Redesigning a nanobody against an HPt domain-containing protein, one variant at a time

The target is an HPt domain-containing protein from an unclassified Pseudoalteromonas: MSKTTQNTLNTEDETSLSYWITIFGSEQDAISVANVFYDTLNADLSGLVIAAEHKDLNKCEALLHKIKGSIMVVKIDHLRIKIETCEESISNKKQINNSVFTLIQELLMLNRSVKVWLD
The starting nanobody, with residues numbered sequentially along the chain: QVQLQESGGGLVQAGGSLRLSCAASGSIQRIPLRGWYRQAPGKQRELVAAIWRRDDGDYANSVKGRFTISRDNAANTVYLQMNSLKPEDTAVYYCNVLAMDPSDDLFPYWGQGTQVTVSS

Structure prediction before any mutation:
């Protein structure tokens, strides 16, 4: 298996139910993971937005780390990398910047896609 | 849900100014983050400015010093003051709002866009 094949997975594939079925082995298992994933990420994103609003950098880092764990379970590597970039920006620059704004948008759109499967 | 009403676009000469407005209404507990994005023909949508409910705005490098984002939290309205406009600012500008509903769910909302055209 080549690195190119692994690196060419696009975002549309990773936000599809068929991709999650491939990862978890069955539709039933993918939906079960999706239920937990949706609720967990929804709560963590709400917390992250509030922490960022209050400039609570330690809480932002903790929530980004937790969100990264959820993303790693569903194997969405481009989002893991973006989360790590945000973690580094907060750790090194001590500020919330545009990368956090765009990450939040991408994660919300992922959760909206997942919600469609559960309805 | 949340509805967005954008206004303030149009045609302006280079060096001129415009002020965009975006009012949010509907079932809203709070709006922690608002922003303006733009998309020029043939280009990807890009962040122009964003503002937290309790903080100053943050800007794309290309507009720093010329654009100012502000909000009126009581009116659920976000503004973009655009000064010293250049032809390269020509784009459709989209309001973006992250709103928390009474169930504590966070949702992104987008306006339909307003055209800004800067002539030389």
């Amino acid at each position: 298996m080549s690195k190119t094949t692994q690196n060419t997975l696009n975002t549309e594939d990773e936000t599809s139910l068929s991709y999650w079925i491939t990862i978890f082995g069955s539709e039933q298992d993918a939906i079960s993971v999706a239920n937990v994933f949706y609720d967990t990420l929804n709560a963590d994103l709400s917390g992250l937005v509030i922490a960022a609003e209050h400039k609570d950098l330690n809480k932002c880092e903790a929530l980004l780390h937790k969100i990264k764990g959820s993303i790693m379970v569903v194997k969405i590597d481009h989002l893991r990398i973006k989360i790590e970039t945000c973690e580094e920006s907060i750790s090194n620059k001590k500020q919330i910047n545009n990368s956090v704004f765009t990450l939040i948008q991408e994660l919300l759109m992922l959760n909206r896609s997942v919600k469609v499967w559960l309805d | 849900q949340v509805q967005l009403q954008e206004s303030g676009g149009g045609l302006v000469q280079a060096g001129g100014s415009l002020r965009l407005s975006c009012a949010a209404s509907g079932s809203i507990q709070r709006i922690p983050l608002r922003g303006w994005y733009r998309q020029a023909p043939g280009k990807q949508r890009e962040l122009v400015a964003a503002i937290w409910r309790r903080d100053d705005g943050d800007y794309a490098n290309s507009v720093k010093g010329r654009f100012t984002i502000s909000r009126d939290n009581a009116a659920n309205t976000v503004y973009l003051q655009m000064n010293s406009l250049k032809p390269e600012d020509t784009a459709v500008y989209y309001c973006n709002v992250l709103a928390m509903d009474p169930s504590d769910d966070l949702f992104p909302y987008w306006g339909q866009g307003t055209q800004v055209t800067v002539s030389s």

All structures here are computed models, and whether a change raises, lowers or preserves binding was likewise judged by computation, not measured.

1. Does putting valine in place of Asp55 and glutamate in place of Asp104 make the binder–target association less stable? Prediction: No, stability is about the same, so the parent sequence, here the starting nanobody, stays. Asp55, in the second binding loop (CDR2), forms a salt bridge with the target's Lys55; Val55 merely rests against that lysine. In CDR3, Glu104 keeps the backbone hydrogen bond to the target's Ser46 and also touches Ile50, while the binder's Pro108 loses Leu108. Perhaps the charge pair at Lys55 contributes little here.

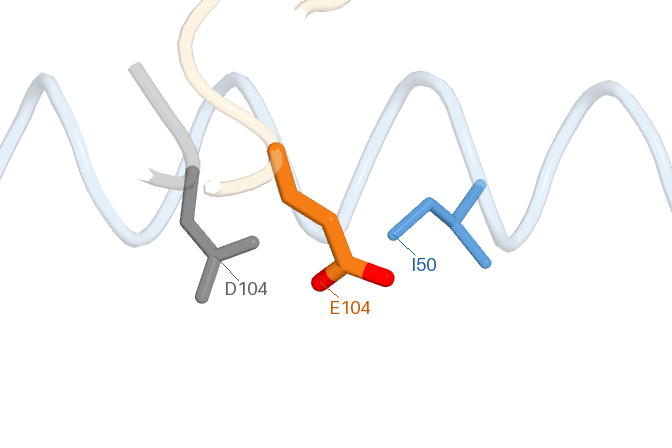
Glutamate (orange) in place of the binder's Asp104 (gray), near the target's Ile50 (blue). Each close-up shows one of several predicted models, with close polar atoms joined by dashes; the text goes by what most predictions agree on, which may be fewer bonds.

2. Does phenylalanine in place of Arg30 improve binding to the target? Prediction: No, it makes binding worse, and the parent sequence is kept. Arg30 sits in CDR1 and forms a salt bridge with the target's Glu53. Phe30 hardly meets that residue. A likely reason is charge: an uncharged aromatic ring cannot replace a positive group facing an acid.

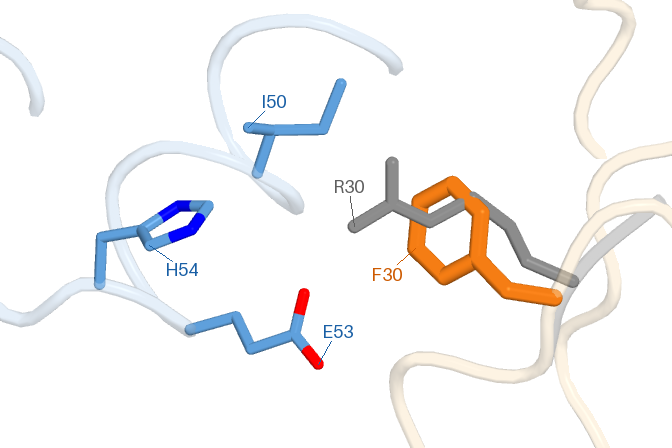
Phenylalanine in place of the binder's Arg30, with the target's Ile50, Glu53 and His54.

3. Does asparagine in place of Asp105 make this binder a better binder? Prediction: Yes, it does, and Asn105 joins the parent sequence. This CDR3 residue hydrogen-bonds to the target's Asn42 both before and after the substitution, so the contacts do not explain the gain. Asparagine is close to aspartate in size but carries no negative charge, and losing that charge may be what helps.

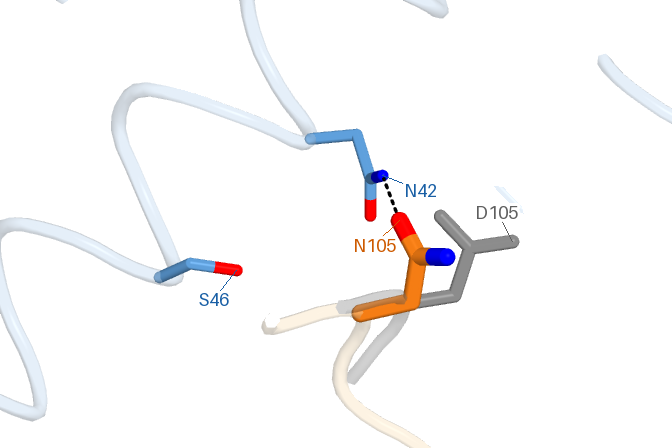
Asparagine in place of the binder's Asp105, with the target's Asn42 and Ser46.

4. Does glutamate in place of Asp58 make the association less stable? Prediction: No, stability is about the same; the parent sequence stays as it was. Asp58, late in CDR2, touches the target's Asn97 and Asn98, and its side chain hydrogen-bonds to the backbone of Asn98. Glu58 gives up those contacts and lies against Phe101 instead. The longer side chain seems to exchange one set of contacts for another of similar value.

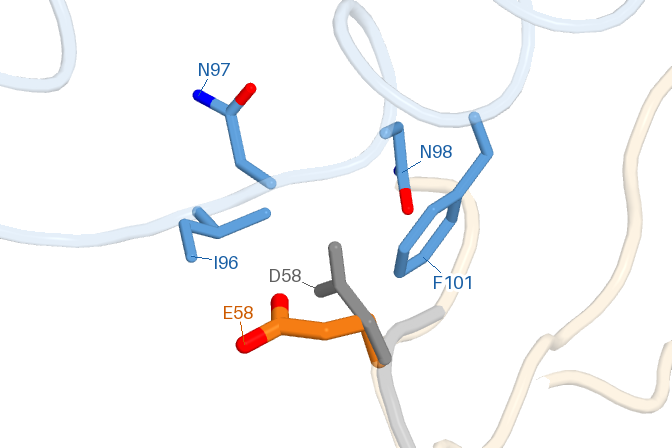
Glutamate in place of the binder's Asp58, with the target's Ile96, Asn97, Asn98 and Phe101.

5. Does threonine in place of Leu106 improve binding to the target? Prediction: No, it makes binding worse, so this variant is dropped. Leu106, in CDR3, nestles among the target's Leu45, Ser46, Val49 and Leu108. Thr106 keeps only Leu108, and the binder's Met100 loses its contact with Val49. Threonine is smaller and more polar, which probably costs hydrophobic contact in a largely greasy spot.

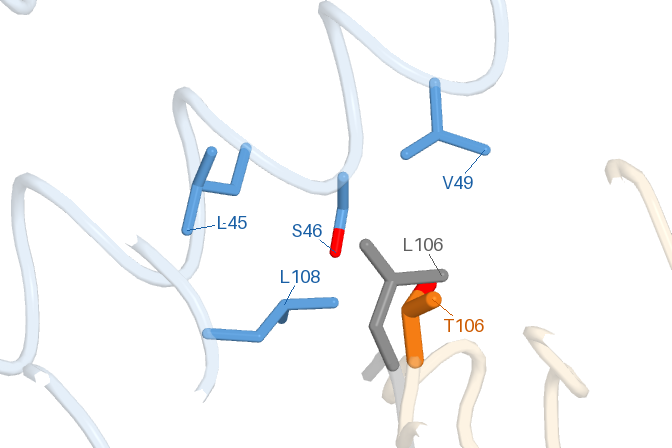
Threonine in place of the binder's Leu106, with the target's Leu45, Ser46, Val49 and Leu108.

6. Does arginine in place of the same Leu106 make this binder a better binder? Prediction: No, a much worse one, and the parent sequence is unchanged. The leucine's contacts with Leu45, Ser46, Val49 and Leu108 have no dependable replacement, because the model does not settle on a trustworthy placement for the variant. A long, charged side chain is probably a poor match for a site lined mostly by hydrophobic residues.

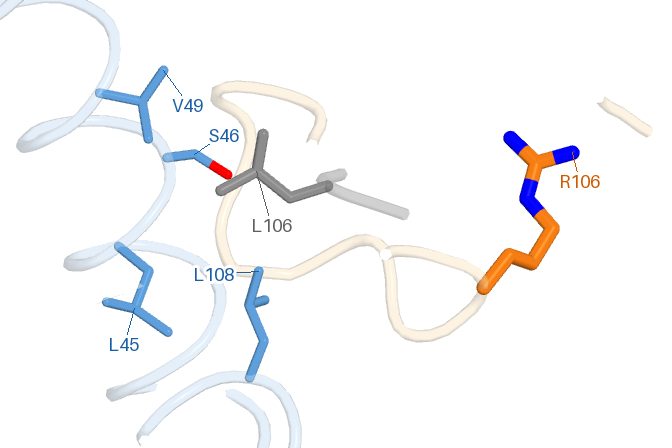
Arginine in place of the binder's Leu106, laid onto the earlier design's pose beside the target's Leu45, Ser46, Val49 and Leu108.

7. Does serine in place of Tyr59 make the association less stable? Prediction: No, stability is about the same, and the parent sequence carries on. Tyr59, at the end of CDR2, has only a marginal contact with the target's Asn98. With Ser59, the backbone at this position hydrogen-bonds to Asn98, while neighbouring Asp58 loses its contacts with Asn97 and Asn98. The tyrosine ring was doing little at the interface, which may be why its removal costs little.

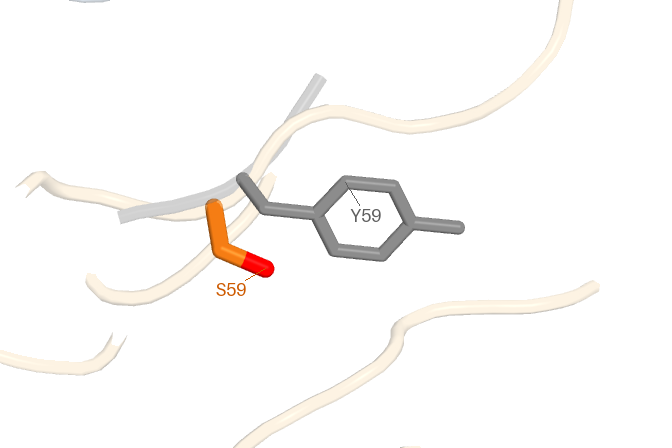
Serine in place of the binder's Tyr59, with no target residue close enough to be drawn.

8. Does isoleucine in place of Pro32 improve binding to the target? Prediction: No, it's roughly neutral, so the parent sequence is retained. Pro32, in CDR1, touches the target's Val49 and Glu53; Ile32 keeps Val49 only. Elsewhere, Arg30 loses its salt bridge with Glu53 and Asp58 its hydrogen bond to Asn98, while Tyr37 gains a hydrogen bond to Gln105 and the Leu106 backbone gains one to Ser46. Both side chains are hydrophobic, which plausibly suits Val49 either way.

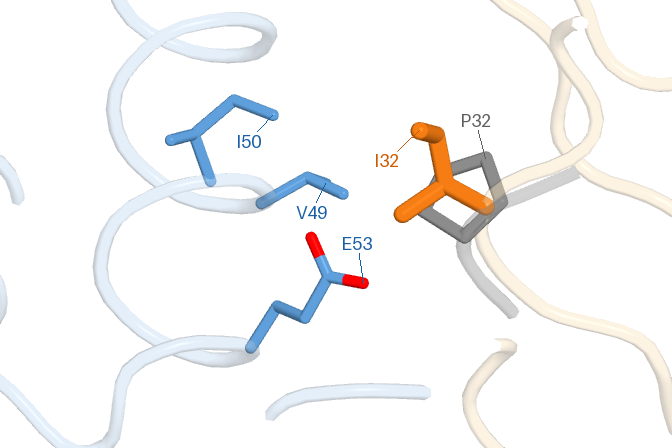
Isoleucine in place of the binder's Pro32, with the target's Val49, Ile50 and Glu53.

9. Does combining serine in place of Arg34 with threonine in place of Asp58 make this binder a better binder? Prediction: No, a worse one, and neither substitution is kept. Residue 34, in CDR1, has no steady target contact before or after. Thr58 hydrogen-bonds to the target's Asn98 and touches Phe101, but the contact with Asn97 goes. In CDR3, Met100 loses Val49 and Leu106 loses Leu45; that lost hydrophobic contact may contribute. The pair cannot be untangled from this result.

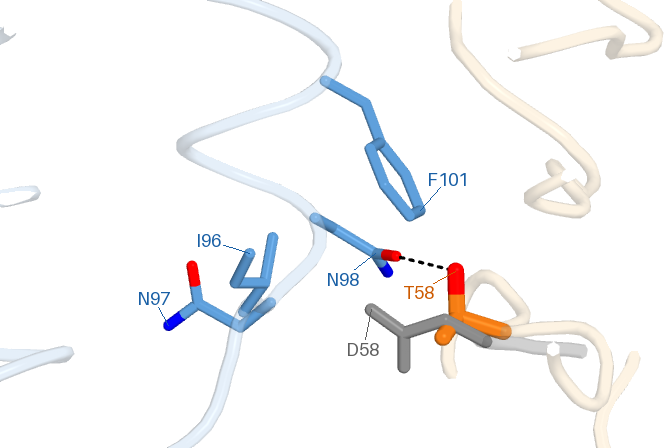
Threonine in place of the binder's Asp58, with the target's Ile96, Asn97, Asn98 and Phe101.

10. Does tyrosine in place of Arg53 make the association less stable? Prediction: No, stability is about the same; the parent sequence remains. In the current model Arg53, in CDR2, only grazes the target's Glu53, and Tyr53 does much the same. With so little contact at stake, swapping a charged side chain for an aromatic one probably has little to disturb.

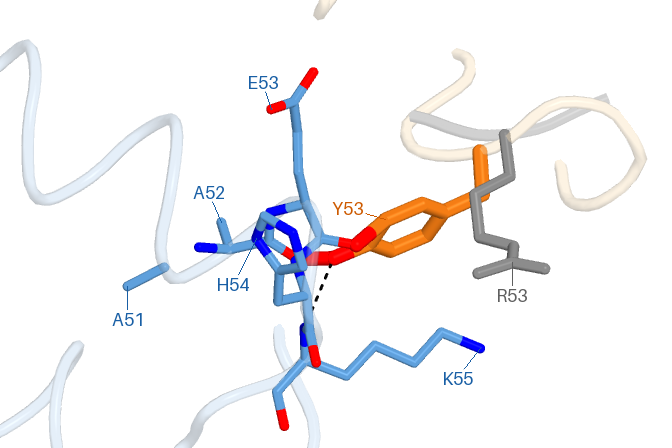
Tyrosine in place of the binder's Arg53, with the target's Ala51, Ala52, Glu53, His54 and Lys55.

11. Does combining arginine in place of Leu33 with serine in place of Asp58 improve binding to the target? Prediction: No, it makes binding much worse, and the parent sequence stands. Leu33, in CDR1, rests against the target's Phe101, while Asp58 contacts Asn97 and Asn98. The variant's modelled pose is too uncertain to say what replaces these contacts. Placing a charge where leucine met an aromatic ring is a plausible cause, but Ser58 came with it, so the blame cannot be assigned.

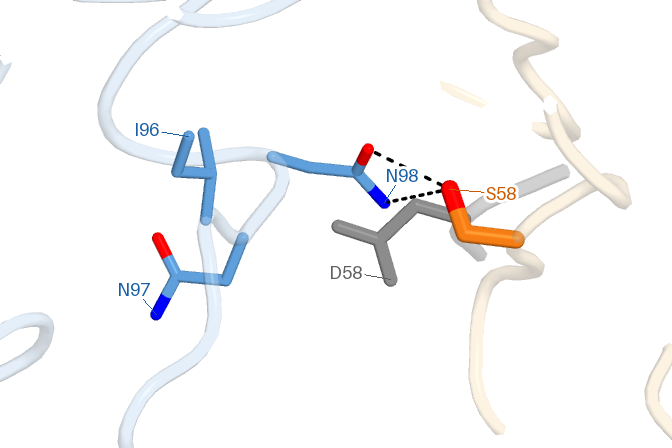
Serine in place of the binder's Asp58, with the target's Ile96, Asn97 and Asn98.

12. Does combining isoleucine in place of Arg30 with phenylalanine in place of Trp52 make this binder a better binder? Prediction: No, a much worse one, so both are discarded. Ile30 finds no steady contact, and the salt bridge to the target's Glu53 is gone. In CDR2, Phe52 still touches Val49, Ala52 and Glu53, exchanging Ile104 for Phe101. Met100 and Leu106 both lose Val49. The missing positive charge at position 30 may matter, though the two substitutions are not separated.

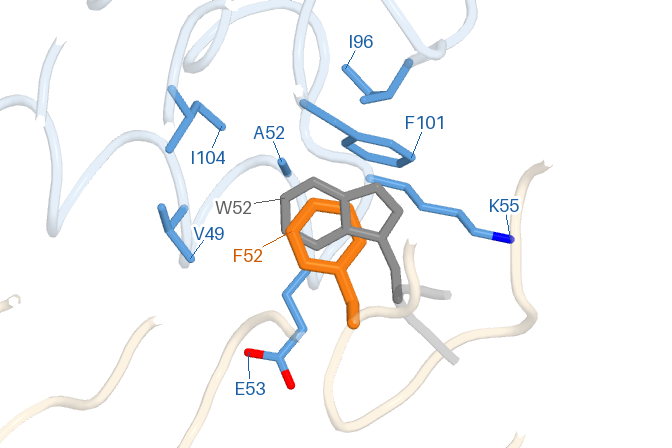
Phenylalanine in place of the binder's Trp52, with the target's Val49, Ala52, Glu53, Lys55, Ile96, Phe101 and Ile104.

13. Does combining phenylalanine in place of Trp52 with glutamate in place of Asp58 make the association less stable? Prediction: No, association becomes much more stable, and both substitutions enter the parent sequence. Phe52 touches the target's Ala52, Glu53 and Phe101. Glu58 also reaches Phe101 and forms a salt bridge with Lys55, an attraction of opposite charges that may help. The Leu106 backbone gains a hydrogen bond to Asn42 and Trp110 meets Gln105, although Arg30 loses its salt bridge. Glu58 alone was neutral, and Phe52 alone is untested, so the credit belongs to the pair.

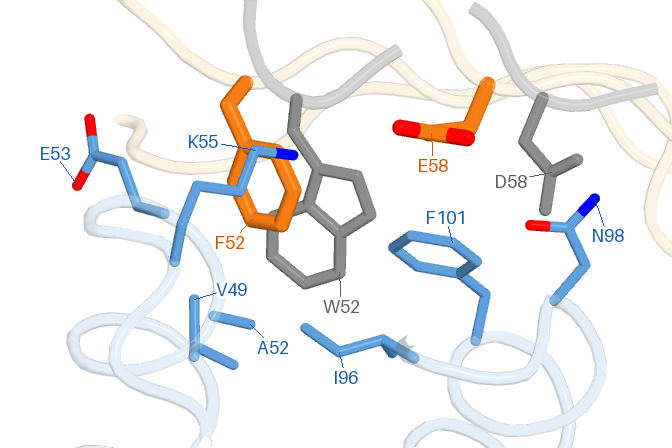
Phenylalanine in place of the binder's Trp52 and glutamate in place of Asp58, with the target's Val49, Ala52, Glu53, Lys55, Ile96, Asn98 and Phe101.

14. Does valine in place of Leu98 improve binding to the target? Prediction: Yes, and Val98 is carried forward in the parent sequence. This CDR3 residue touches the target's Leu108 before and after. Around it, Phe52 gains Val49, and the backbones of Arg54 and Asp104 gain hydrogen bonds to Glu53 and Asn42; salt bridges from Arg53 to Glu53 and Asp55 to Lys55 disappear. Valine may simply fit better, being smaller yet still hydrophobic, but the mixed contacts do not settle it.

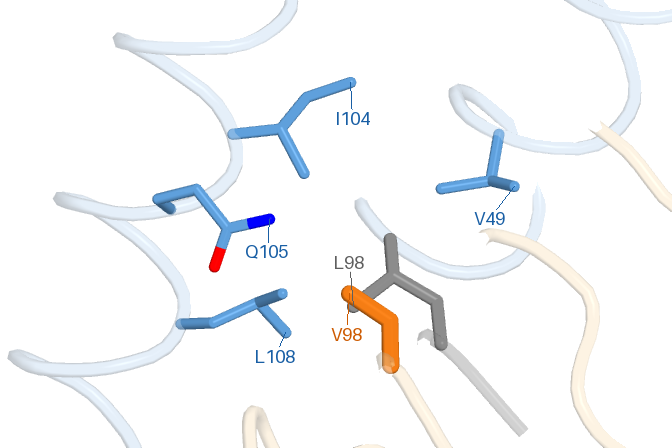
Valine in place of the binder's Leu98, with the target's Val49, Ile104, Gln105 and Leu108.

15. Does glutamine in place of Phe107 make this binder a better binder? Prediction: No, a much worse one, and the parent sequence is kept. Phe107, in CDR3, lies against the target's Arg112 and Lys115. Gln107 has no steady contact. Glu58 also loses its salt bridge with Lys55, and Asn105 its hydrogen bond to Tyr38. The likely cost is the aromatic surface, which glutamine cannot supply.

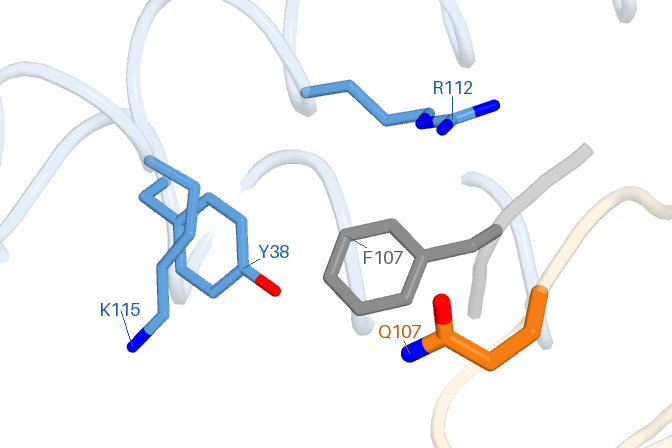
Glutamine in place of the binder's Phe107, with the target's Tyr38, Arg112 and Lys115.

16. Does combining that same glutamine in place of Phe107 with serine in place of Asp56 make the association less stable? Prediction: Yes, association becomes much less stable, and the parent sequence is untouched. Residue 56, in CDR2, has no steady target contact either way. Gln107 makes only marginal contact with the target's Tyr38 and Arg112. Since Gln107 alone was just as firmly disfavored, losing the aromatic ring is probably enough to account for the drop.

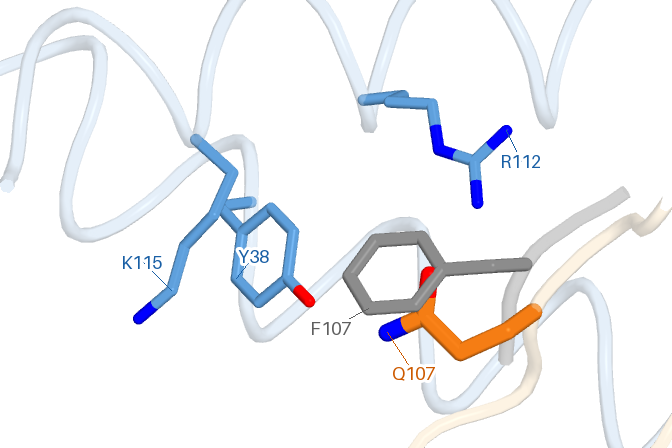
Glutamine in place of the binder's Phe107, modelled alongside Ser56, with the target's Tyr38, Arg112 and Lys115.

17. Does combining serine in place of Asp56 with serine in place of Pro108 improve binding to the target? Prediction: No, it makes binding much worse, so the parent sequence holds. Pro108, in CDR3, touches the target's Leu108 and Met109, and its backbone hydrogen-bonds to Arg112. Ser108 instead hydrogen-bonds to Gln105. Glu58 loses its salt bridge with Lys55, while Met100 gains Ser46 and Ile50. Less hydrophobic contact at position 108 is a plausible cause, but this variant does not isolate it.

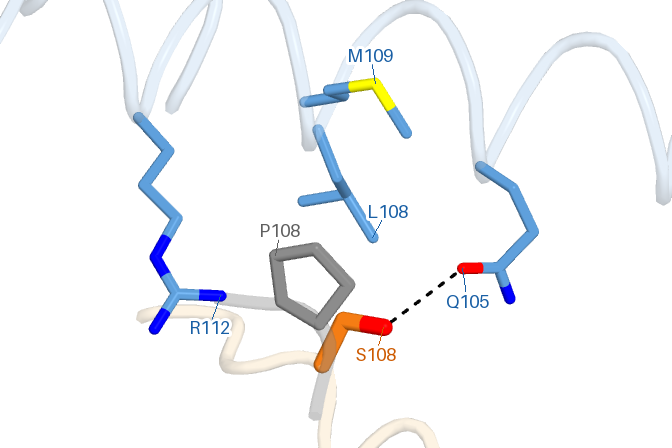
Serine in place of the binder's Pro108, modelled alongside Ser56, with the target's Gln105, Leu108, Met109 and Arg112.

18. Does serine in place of Pro108, on its own, make this binder a better binder? Prediction: No, a much worse one, and it is not adopted. The contacts with the target's Leu108, Met109 and Arg112 again give way to a hydrogen bond to Gln105. Arg30 and Arg53 both gain salt bridges with Glu53, yet the prediction stays poor. So Ser108 alone suffices for a large loss, probably because a small polar side chain replaces a hydrophobic one.

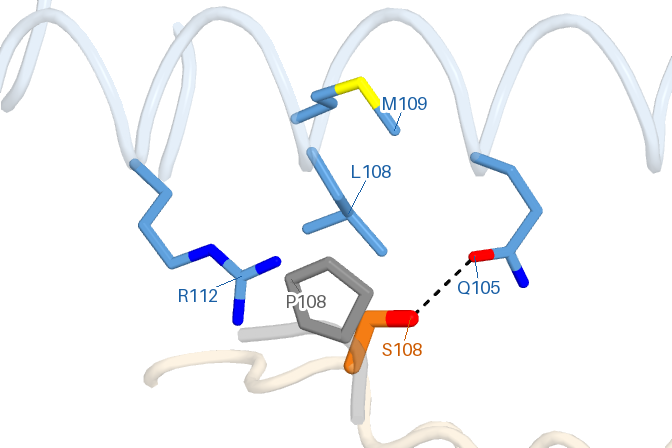
Serine in place of the binder's Pro108 as a lone substitution, with the target's Gln105, Leu108, Met109 and Arg112.

The overall best is the parent sequence as it stood after variant 14, with Phe52, Glu58, Val98 and Asn105. It is predicted to bind far better than the starting nanobody: QVQLQESGGGLVQAGGSLRLSCAASGSIQRIPLRGWYRQAPGKQRELVAAIFRRDDGEYANSVKGRFTISRDNAANTVYLQMNSLKPEDTAVYYCNVVAMDPSDNLFPYWGQGTQVTVSS

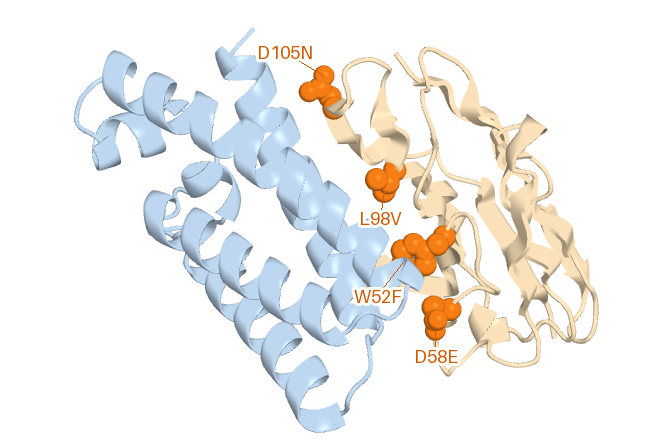
The whole final complex, with the target pale blue, the binder pale orange and the side chains that differ from the start shown as orange spheres.

What this target wants from a binder

The predictions favor a hydrophobic CDR3. Position 106 wants leucine, which meets the target's Leu45 and Leu108; threonine weakens it and arginine is far worse. Position 107 wants an aromatic side chain against Arg112 and Lys115, and position 108 wants proline beside Leu108 and Met109. Polar replacements at either are strongly disfavored. At 98, a compact hydrophobic residue is enough, with valine preferred to leucine. At 105, neutral asparagine is preferred to aspartate.

In CDR2, phenylalanine at 52 with glutamate at 58 is strongly favored, facing Phe101 and Lys55, but only as a pair. In CDR1, position 33 probably wants to stay hydrophobic against Phe101, though arginine there was tested only alongside Ser58.

Salt bridges to Glu53 are a less certain guide. Replacing Arg30 with phenylalanine hurts, yet the best design lacks that salt bridge. Positions 32, 53 and 59 each tolerated the one substitution tried. The clearest thing to avoid is putting polar or charged side chains where CDR3 meets the target's hydrophobic surface.